Changing a helical minibinder against a bacterial type I secretion domain

The target was a bacterial type I secretion C-terminal target domain-containing protein, possibly just one domain of it. Its binding site consisted mostly of loops, mixing charged side chains and accessible backbone with a leucine on a short helix.

Target sequence: MLFGGAGADIITGGAGADRIQGGAGSDTLTGGAGSDVFAWTLADRGTTAAPPQDTITDFNVATPAAGGDVLDLRDLLSGENAGNLANFIHFSTDGTSTTIQISSTGAFSGSNYGTATDQTIVLQNVNLFSGGLSTDQQIIQDLLNKSKLVVDG

Starting binder, 94 residues: MSQADVAQILLEVLEPLQNKFKKIKKFHKYFKKVIKIVRKFKKVVKKGKATRRKFRRFLRKLRRNLRKFAKAARGNPILHRKLRQVIEFAAANQ

Co-folded model of the target and the binder:
């Protein structure tokens, strides 16, 4: 397990499967080779006035069995289940990268993403909207089906 | 993070958990107790009467009751894991 702690950190995994937790603050995370798990906890979240933004520089979109990476949000989210994940997770893209806005408490209501976000994750150079996906629920379901998103059900 | 932020975040975390597990009656008294502890301190903050000493006392009482709750929840892995995260959050803000 690789843990950055408080503050803005740069964490690089090496070869092999790593578990990477940036900690509090806005971190730059690189998984390296192997199927890596990026994880957050409740203690890592910010306030909605100052949400941290973690950047994953090399998120691998393949399935974990094929060497791809995983987002593990179980320890960050509270009250989630299979039917309400769009209240916690919102995706947007600039055409090249994906920004994931998170409400750890499920406060999203379809238009309040700018005020209710308490953690942001950027997947640099990864567009999760490719392949015709266009809604939060579609992207969430795709990631769940591929075992690339881990939440409590 | 301010004392007001901590108290607010604790309610925002605990209340959805209470709702998710509302059908499991043995957890009702534990949720009621821990939420009451947070709401009581939130009132102290709202009245402008919070001190560092009262905040630390609040967190100690909360953590003690969360640990009792976590023991009762050992048979429910999801709730147990969430309660452990709340305990760690409270500890990080002591």

The binder presented helices 1 and 4 to this site. Helix 1 lay along target Thr47, Arg45, Leu42 and Ser78, while helix 4 met target Leu42 and the acidic Asp75, Glu80 and Asp152. All structures and outcomes here were computed predictions, plausible but unverified by experiment. Each design was made from, and compared with, the best so far, called the incumbent.

1. In p.Glu12Phe/p.Leu17Thr/p.Phe89Met, the original Glu12 had rested on target Thr105, Leu17 had grazed target Ser78 and Gly79, and Phe89 had covered target Leu42. Computed binding went down sharply. No reliable pose emerged, and no single change could be blamed.

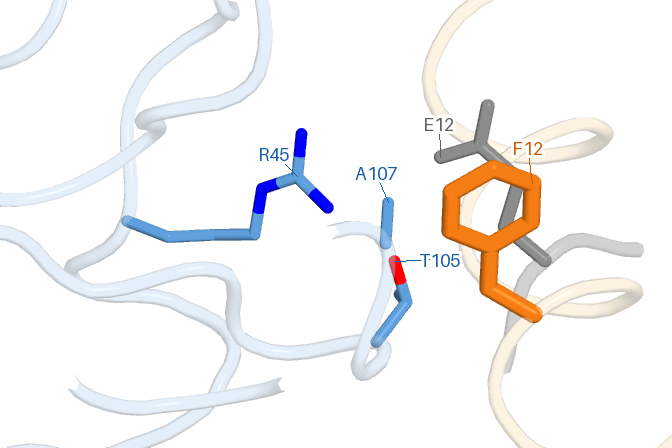
The p.Glu12Phe change overlaid on the earlier pose, with the old side chain gray, the new one orange, and target Arg45, Thr105 and Ala107 blue. The close-ups each come from a single predicted structure, whose polar contacts are dashed; the text goes by what most predictions agree on, which may be fewer bonds.

2. The changes p.Glu15Lys/p.Pro77Lys/p.Asn93His replaced residues with no lasting target contact. The modelled interface improved greatly, and this design became the incumbent, carrying all three forward. The new side chains also stayed off the target, although binder Met1 gained contact with target Gly46. Added positive charge may have suited the acidic target, or losing proline may have steadied helix 4, but neither effect was isolated.

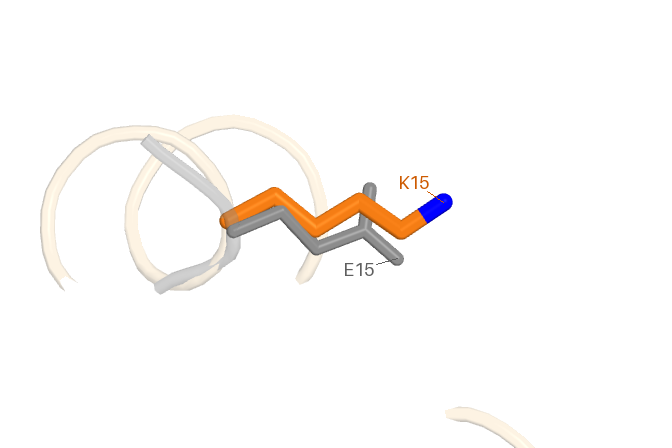
The p.Glu15Lys change, with no target residue near enough to draw.

3. With p.Ile9Leu, an isomer replaced the helix 1 residue lying against target Arg45. Predicted affinity was much lower. Leucine kept that contact and binder Val13 gained a backbone hydrogen bond to target Ser78, but binder Met1 left target Gly46 and Thr47, and binder Asp5 left Thr47 too. The different branching probably shifted the start of the helix.

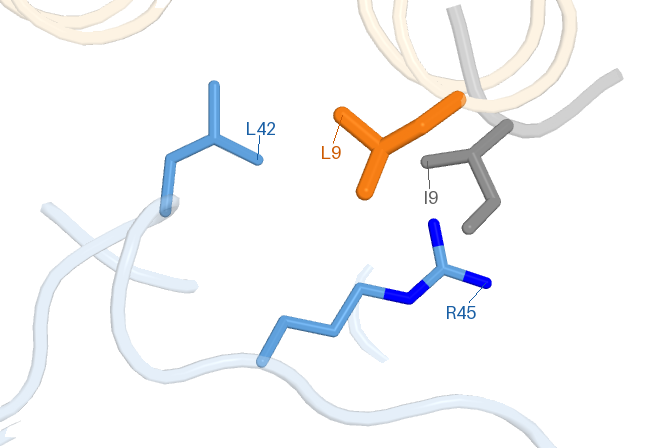
The p.Ile9Leu change beside target Leu42 and Arg45.

4. The design p.Ile9Leu/p.Glu12Ala/p.Lys82Arg altered the partners of target Arg45 and Thr105, along with Lys82. That lysine had hydrogen-bonded to the backbone of target Arg74 and Leu77 and formed salt bridges with target Glu80 and Asp152. The calculation strongly disfavored the combination. Leu9 also reached target Leu42, Ala12 made only glancing contact, and the binder's N-terminal contacts vanished again. Arg82 kept the backbone bonds and added a bond to target Ser78, but lost target Glu80 and approached the like-charged target Arg45, possibly adding to the cost of Leu9.

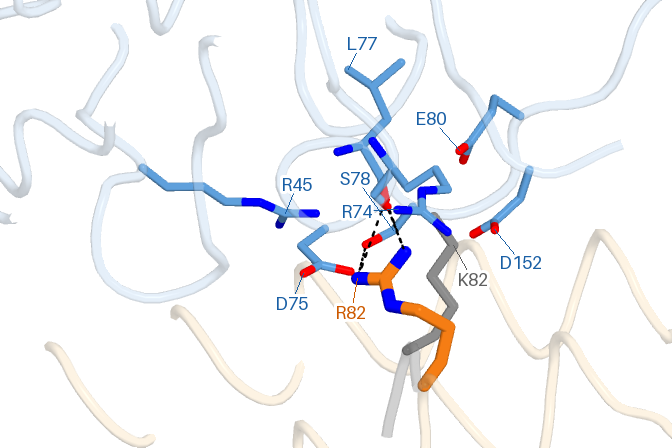
The p.Lys82Arg change among target Arg45, Arg74, Leu77, Ser78, Glu80 and Asp152.

5. Before p.Met1Trp/p.Arg81Tyr/p.Glu88Tyr, Met1 had touched target Gly46 and Thr47, Arg81 had leaned on target Arg74 and paired with target Asp75, and Glu88 had no steady partner. The modelled interaction got far weaker, leaving the binder's placement uncertain. Tyrosine's inability to keep the salt bridge may have contributed.

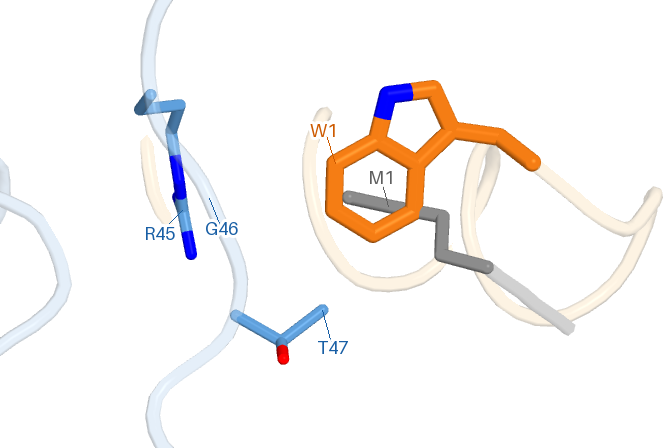
The p.Met1Trp change near target Arg45, Gly46 and Thr47.

6. In p.Pro16Tyr/p.Leu17Ile/p.Lys82Ala, Pro16 had skimmed target Ser78, Gly79 and Thr105, Leu17 had met target Ser78, and Lys82 had bridged target Glu80 and Asp152. The modelled interface deteriorated severely, with no dependable pose. Alanine could make none of lysine's side-chain bonds, a plausible but unisolated cause.

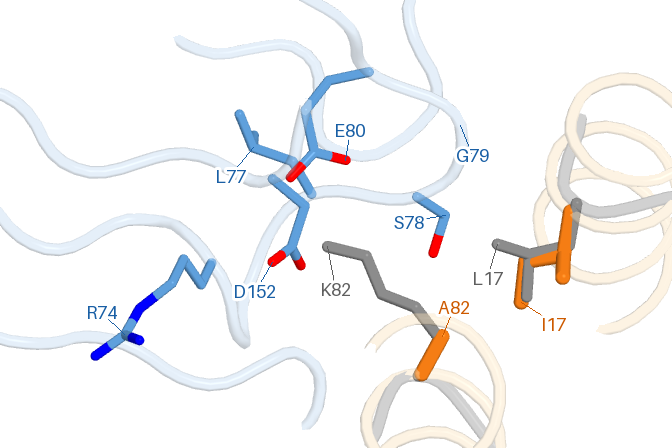
The p.Lys82Ala/p.Leu17Ile changes overlaid on the earlier pose, near target Arg74, Leu77, Ser78, Glu80 and Asp152.

7. The changes p.Met1Asp/p.Val13Arg/p.Phe89Tyr replaced the methionine on target Gly46 and Thr47 and both hydrophobic partners of target Leu42. Computed binding fell steeply, and the complex could not be modelled with confidence. More polar groups probably suited the leucine poorly, though the three effects were inseparable.

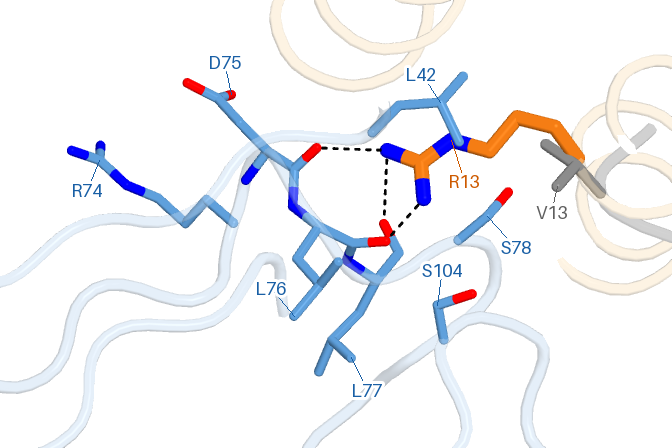
The p.Val13Arg change near target Leu42, Asp75, Leu77 and Ser78.

8. With p.Lys20Pro/p.Arg81Pro/p.Lys82Arg, both salt-bridging residues of helix 4 changed alongside Lys20, which had lain on target Gly79 and hydrogen-bonded to the backbone of target Glu80 and Gly153. Predicted affinity was far lower, and no clear pose remained. Proline lacks both a charge and a backbone amide hydrogen, so it may have removed bonds while distorting both helices.

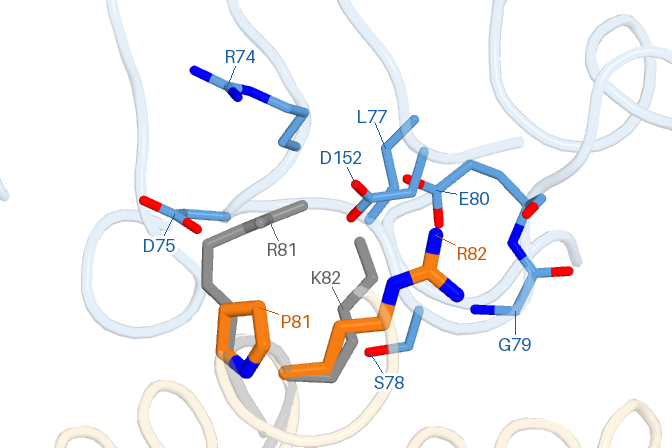
The p.Lys82Arg/p.Arg81Pro changes overlaid on the earlier pose, near target Arg74, Asp75, Glu80 and Asp152.

9. The single change p.Ile9Val shortened the side chain resting on target Arg45. The modelled interaction got weaker, though less so than with leucine. Valine kept the contact, and the binder's N-terminus stayed in place. Sharing isoleucine's beta branching perhaps preserved the geometry while filling less space.

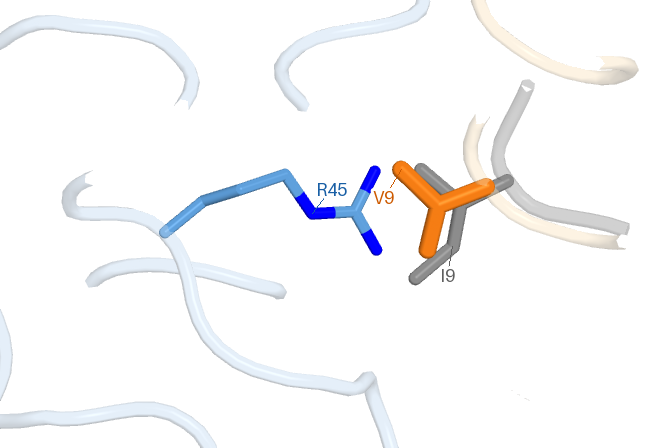
The p.Ile9Val change beside target Arg45.

10. In p.Arg81Trp, an aromatic residue replaced the arginine that sat against target Arg74 and paired with target Asp75. This was heavily disfavored by the calculation. Trp81 found no lasting partner, although binder Glu12 gained a salt bridge to target Arg45. Arginine's contacts apparently outweighed any repulsion from its like-charged neighbor.

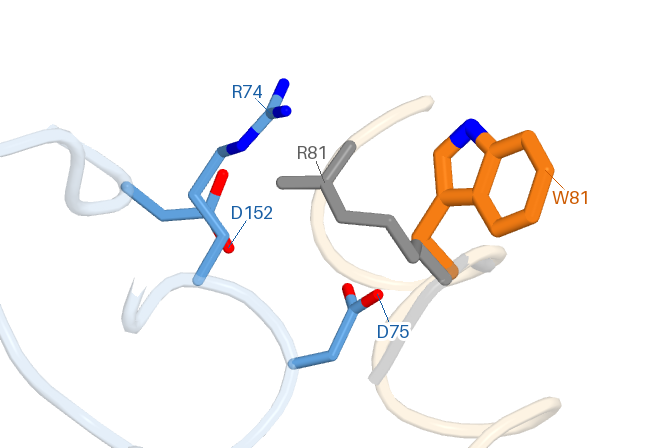
The p.Arg81Trp change near target Arg74, Asp75 and Asp152.

11. The design p.Val13Tyr/p.Arg81Tyr/p.Phe89Ile changed both residues on target Leu42 and the charged partner of target Asp75. Computed binding went far down, without a trustworthy pose. Crowding at binder position 13 and the missing salt bridge were both possible causes.

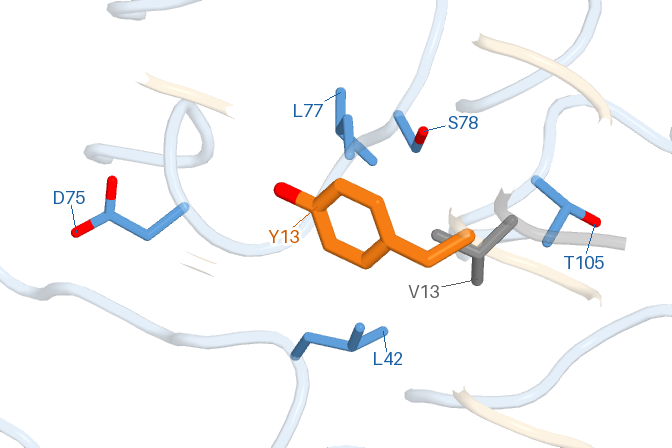
The p.Val13Tyr change near target Leu42, Ser78 and Thr105.

12. Before p.Leu17Phe/p.Lys20Asp/p.Phe89His, Leu17 had touched target Ser78, Lys20 had bonded to the backbone of target Glu80 and Gly153, and Phe89 had met target Leu42. The modelled interface deteriorated greatly, and its geometry became uncertain. Among other possibilities, aspartate could not donate lysine's hydrogen bonds and may have been repelled by nearby target acids.

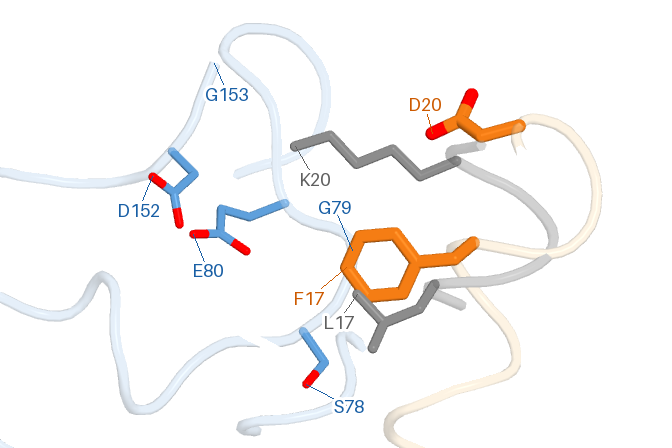
The p.Lys20Asp/p.Leu17Phe changes overlaid on the earlier pose, near target Ser78, Gly79, Glu80, Asp152 and Gly153.

13. The single change p.Val13Met lengthened a hydrophobic side chain lying against target Leu42. Predicted affinity was much lower, and the binder could not be placed reliably. Because methionine is also nonpolar, size or shape was the likely problem, consistent with the designs carrying arginine or tyrosine here.

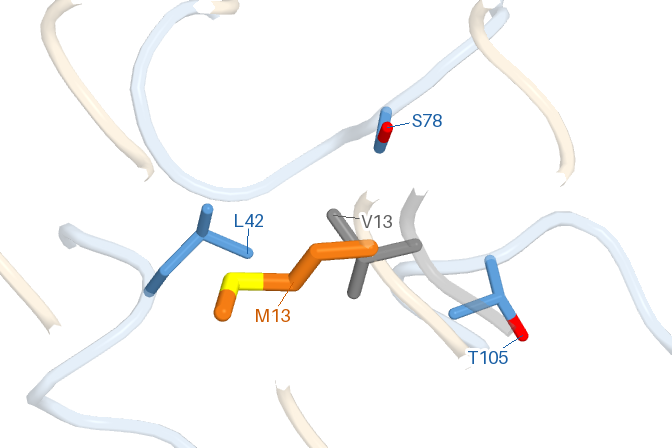
The p.Val13Met change near target Leu42, Ser78 and Thr105.

14. With p.Arg81Lys, another positive residue replaced the arginine contacting target Arg74 and Asp75. The modelled interaction got much weaker. Lys81 bridged target Asp75 and Asp152, while binder Glu12 and Gln85 gained bonds to target Arg45 and Asp75, respectively. However, binder Lys82 lost target Glu80, and binder Met1 disengaged. Charge alone seemed insufficient, perhaps because arginine's flat guanidinium group also fitted against target Arg74.

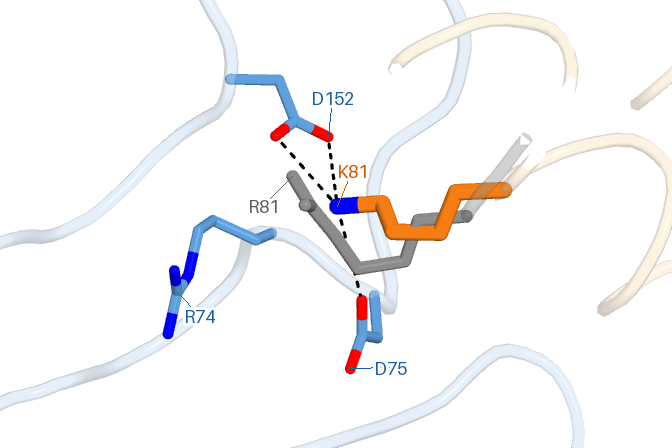
The p.Arg81Lys change near target Arg74, Asp75 and Asp152.

15. In p.Arg81Gln/p.Gln85His/p.Glu88Asp, Arg81 and Gln85 had both engaged target Asp75, while Glu88 had no regular contact. Computed binding dropped sharply. His85 hydrogen-bonded to target Asp75 and binder Glu12 paired with target Arg45, but Gln81 only brushed the aspartate and binder Met1 came away. Losing arginine was again a likely contributor.

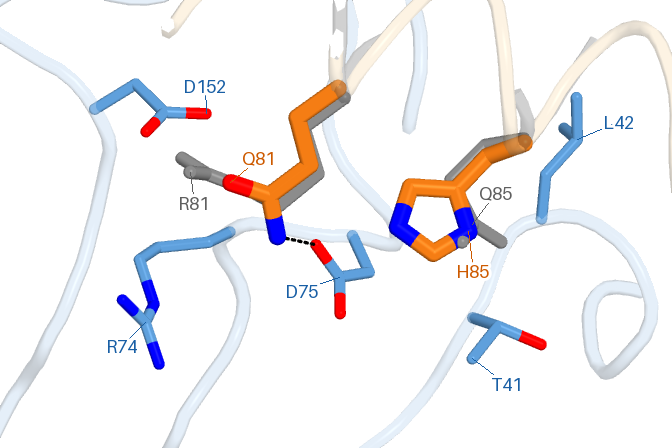
The p.Gln85His/p.Arg81Gln changes near target Thr41, Leu42, Arg74, Asp75 and Asp152.

16. The single change p.Pro16Ala replaced a helix 1 proline that had lightly touched target Ser78, Gly79 and Thr105. Predicted affinity was higher, and this design became the incumbent. Ala16 settled against target Ser78, and binder Val13 took over from Glu12 on target Thr105. A more regular helix with a small side chain probably fitted more closely, which the bulky tyrosine of design 6 may not have allowed.

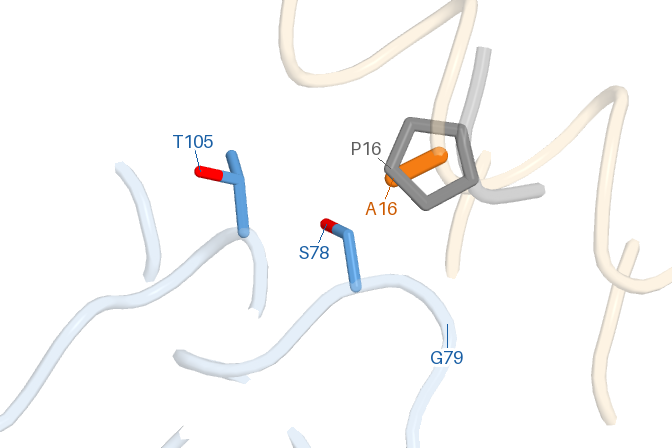
The p.Pro16Ala change near target Ser78, Gly79 and Thr105.

The best overall was design 16, carrying p.Glu15Lys/p.Pro16Ala/p.Pro77Lys/p.Asn93His. Its interface was modelled confidently, and its predicted affinity was far higher than at the start.

Final binder: MSQADVAQILLEVLKALQNKFKKIKKFHKYFKKVIKIVRKFKKVVKKGKATRRKFRRFLRKLRRNLRKFAKAARGNKILHRKLRQVIEFAAAHQ

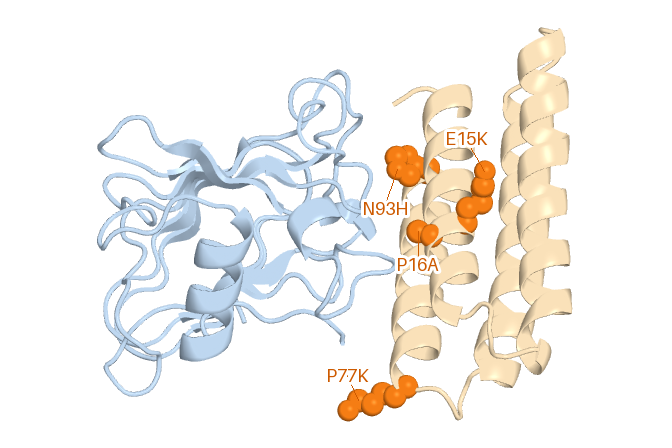
The final complex, with the target pale blue, the binder pale orange, and side chains differing from the start as orange spheres.

On binder helix 4, the predictions favored Arg81 for pairing with target Asp75, and Lys82 for bonding to the target's loop backbone, Glu80 and Asp152. On helix 1, they favored compact Val13 against target Leu42, beta-branched Ile9 against target Arg45, and small Ala16 against target Ser78. Binder Phe89 supplied an aromatic face for target Leu42, binder Lys20 donated hydrogen bonds to the target backbone, and binder Met1 and Leu17 added packing, though these four, like Lys82, were never changed alone.

The calculation disfavored more bulk at binder position 13 and even conservative replacements at positions 9 and 81. It favored designs that kept the main contact residues while removing helical prolines, possibly helped by extra positive charge outside the interface.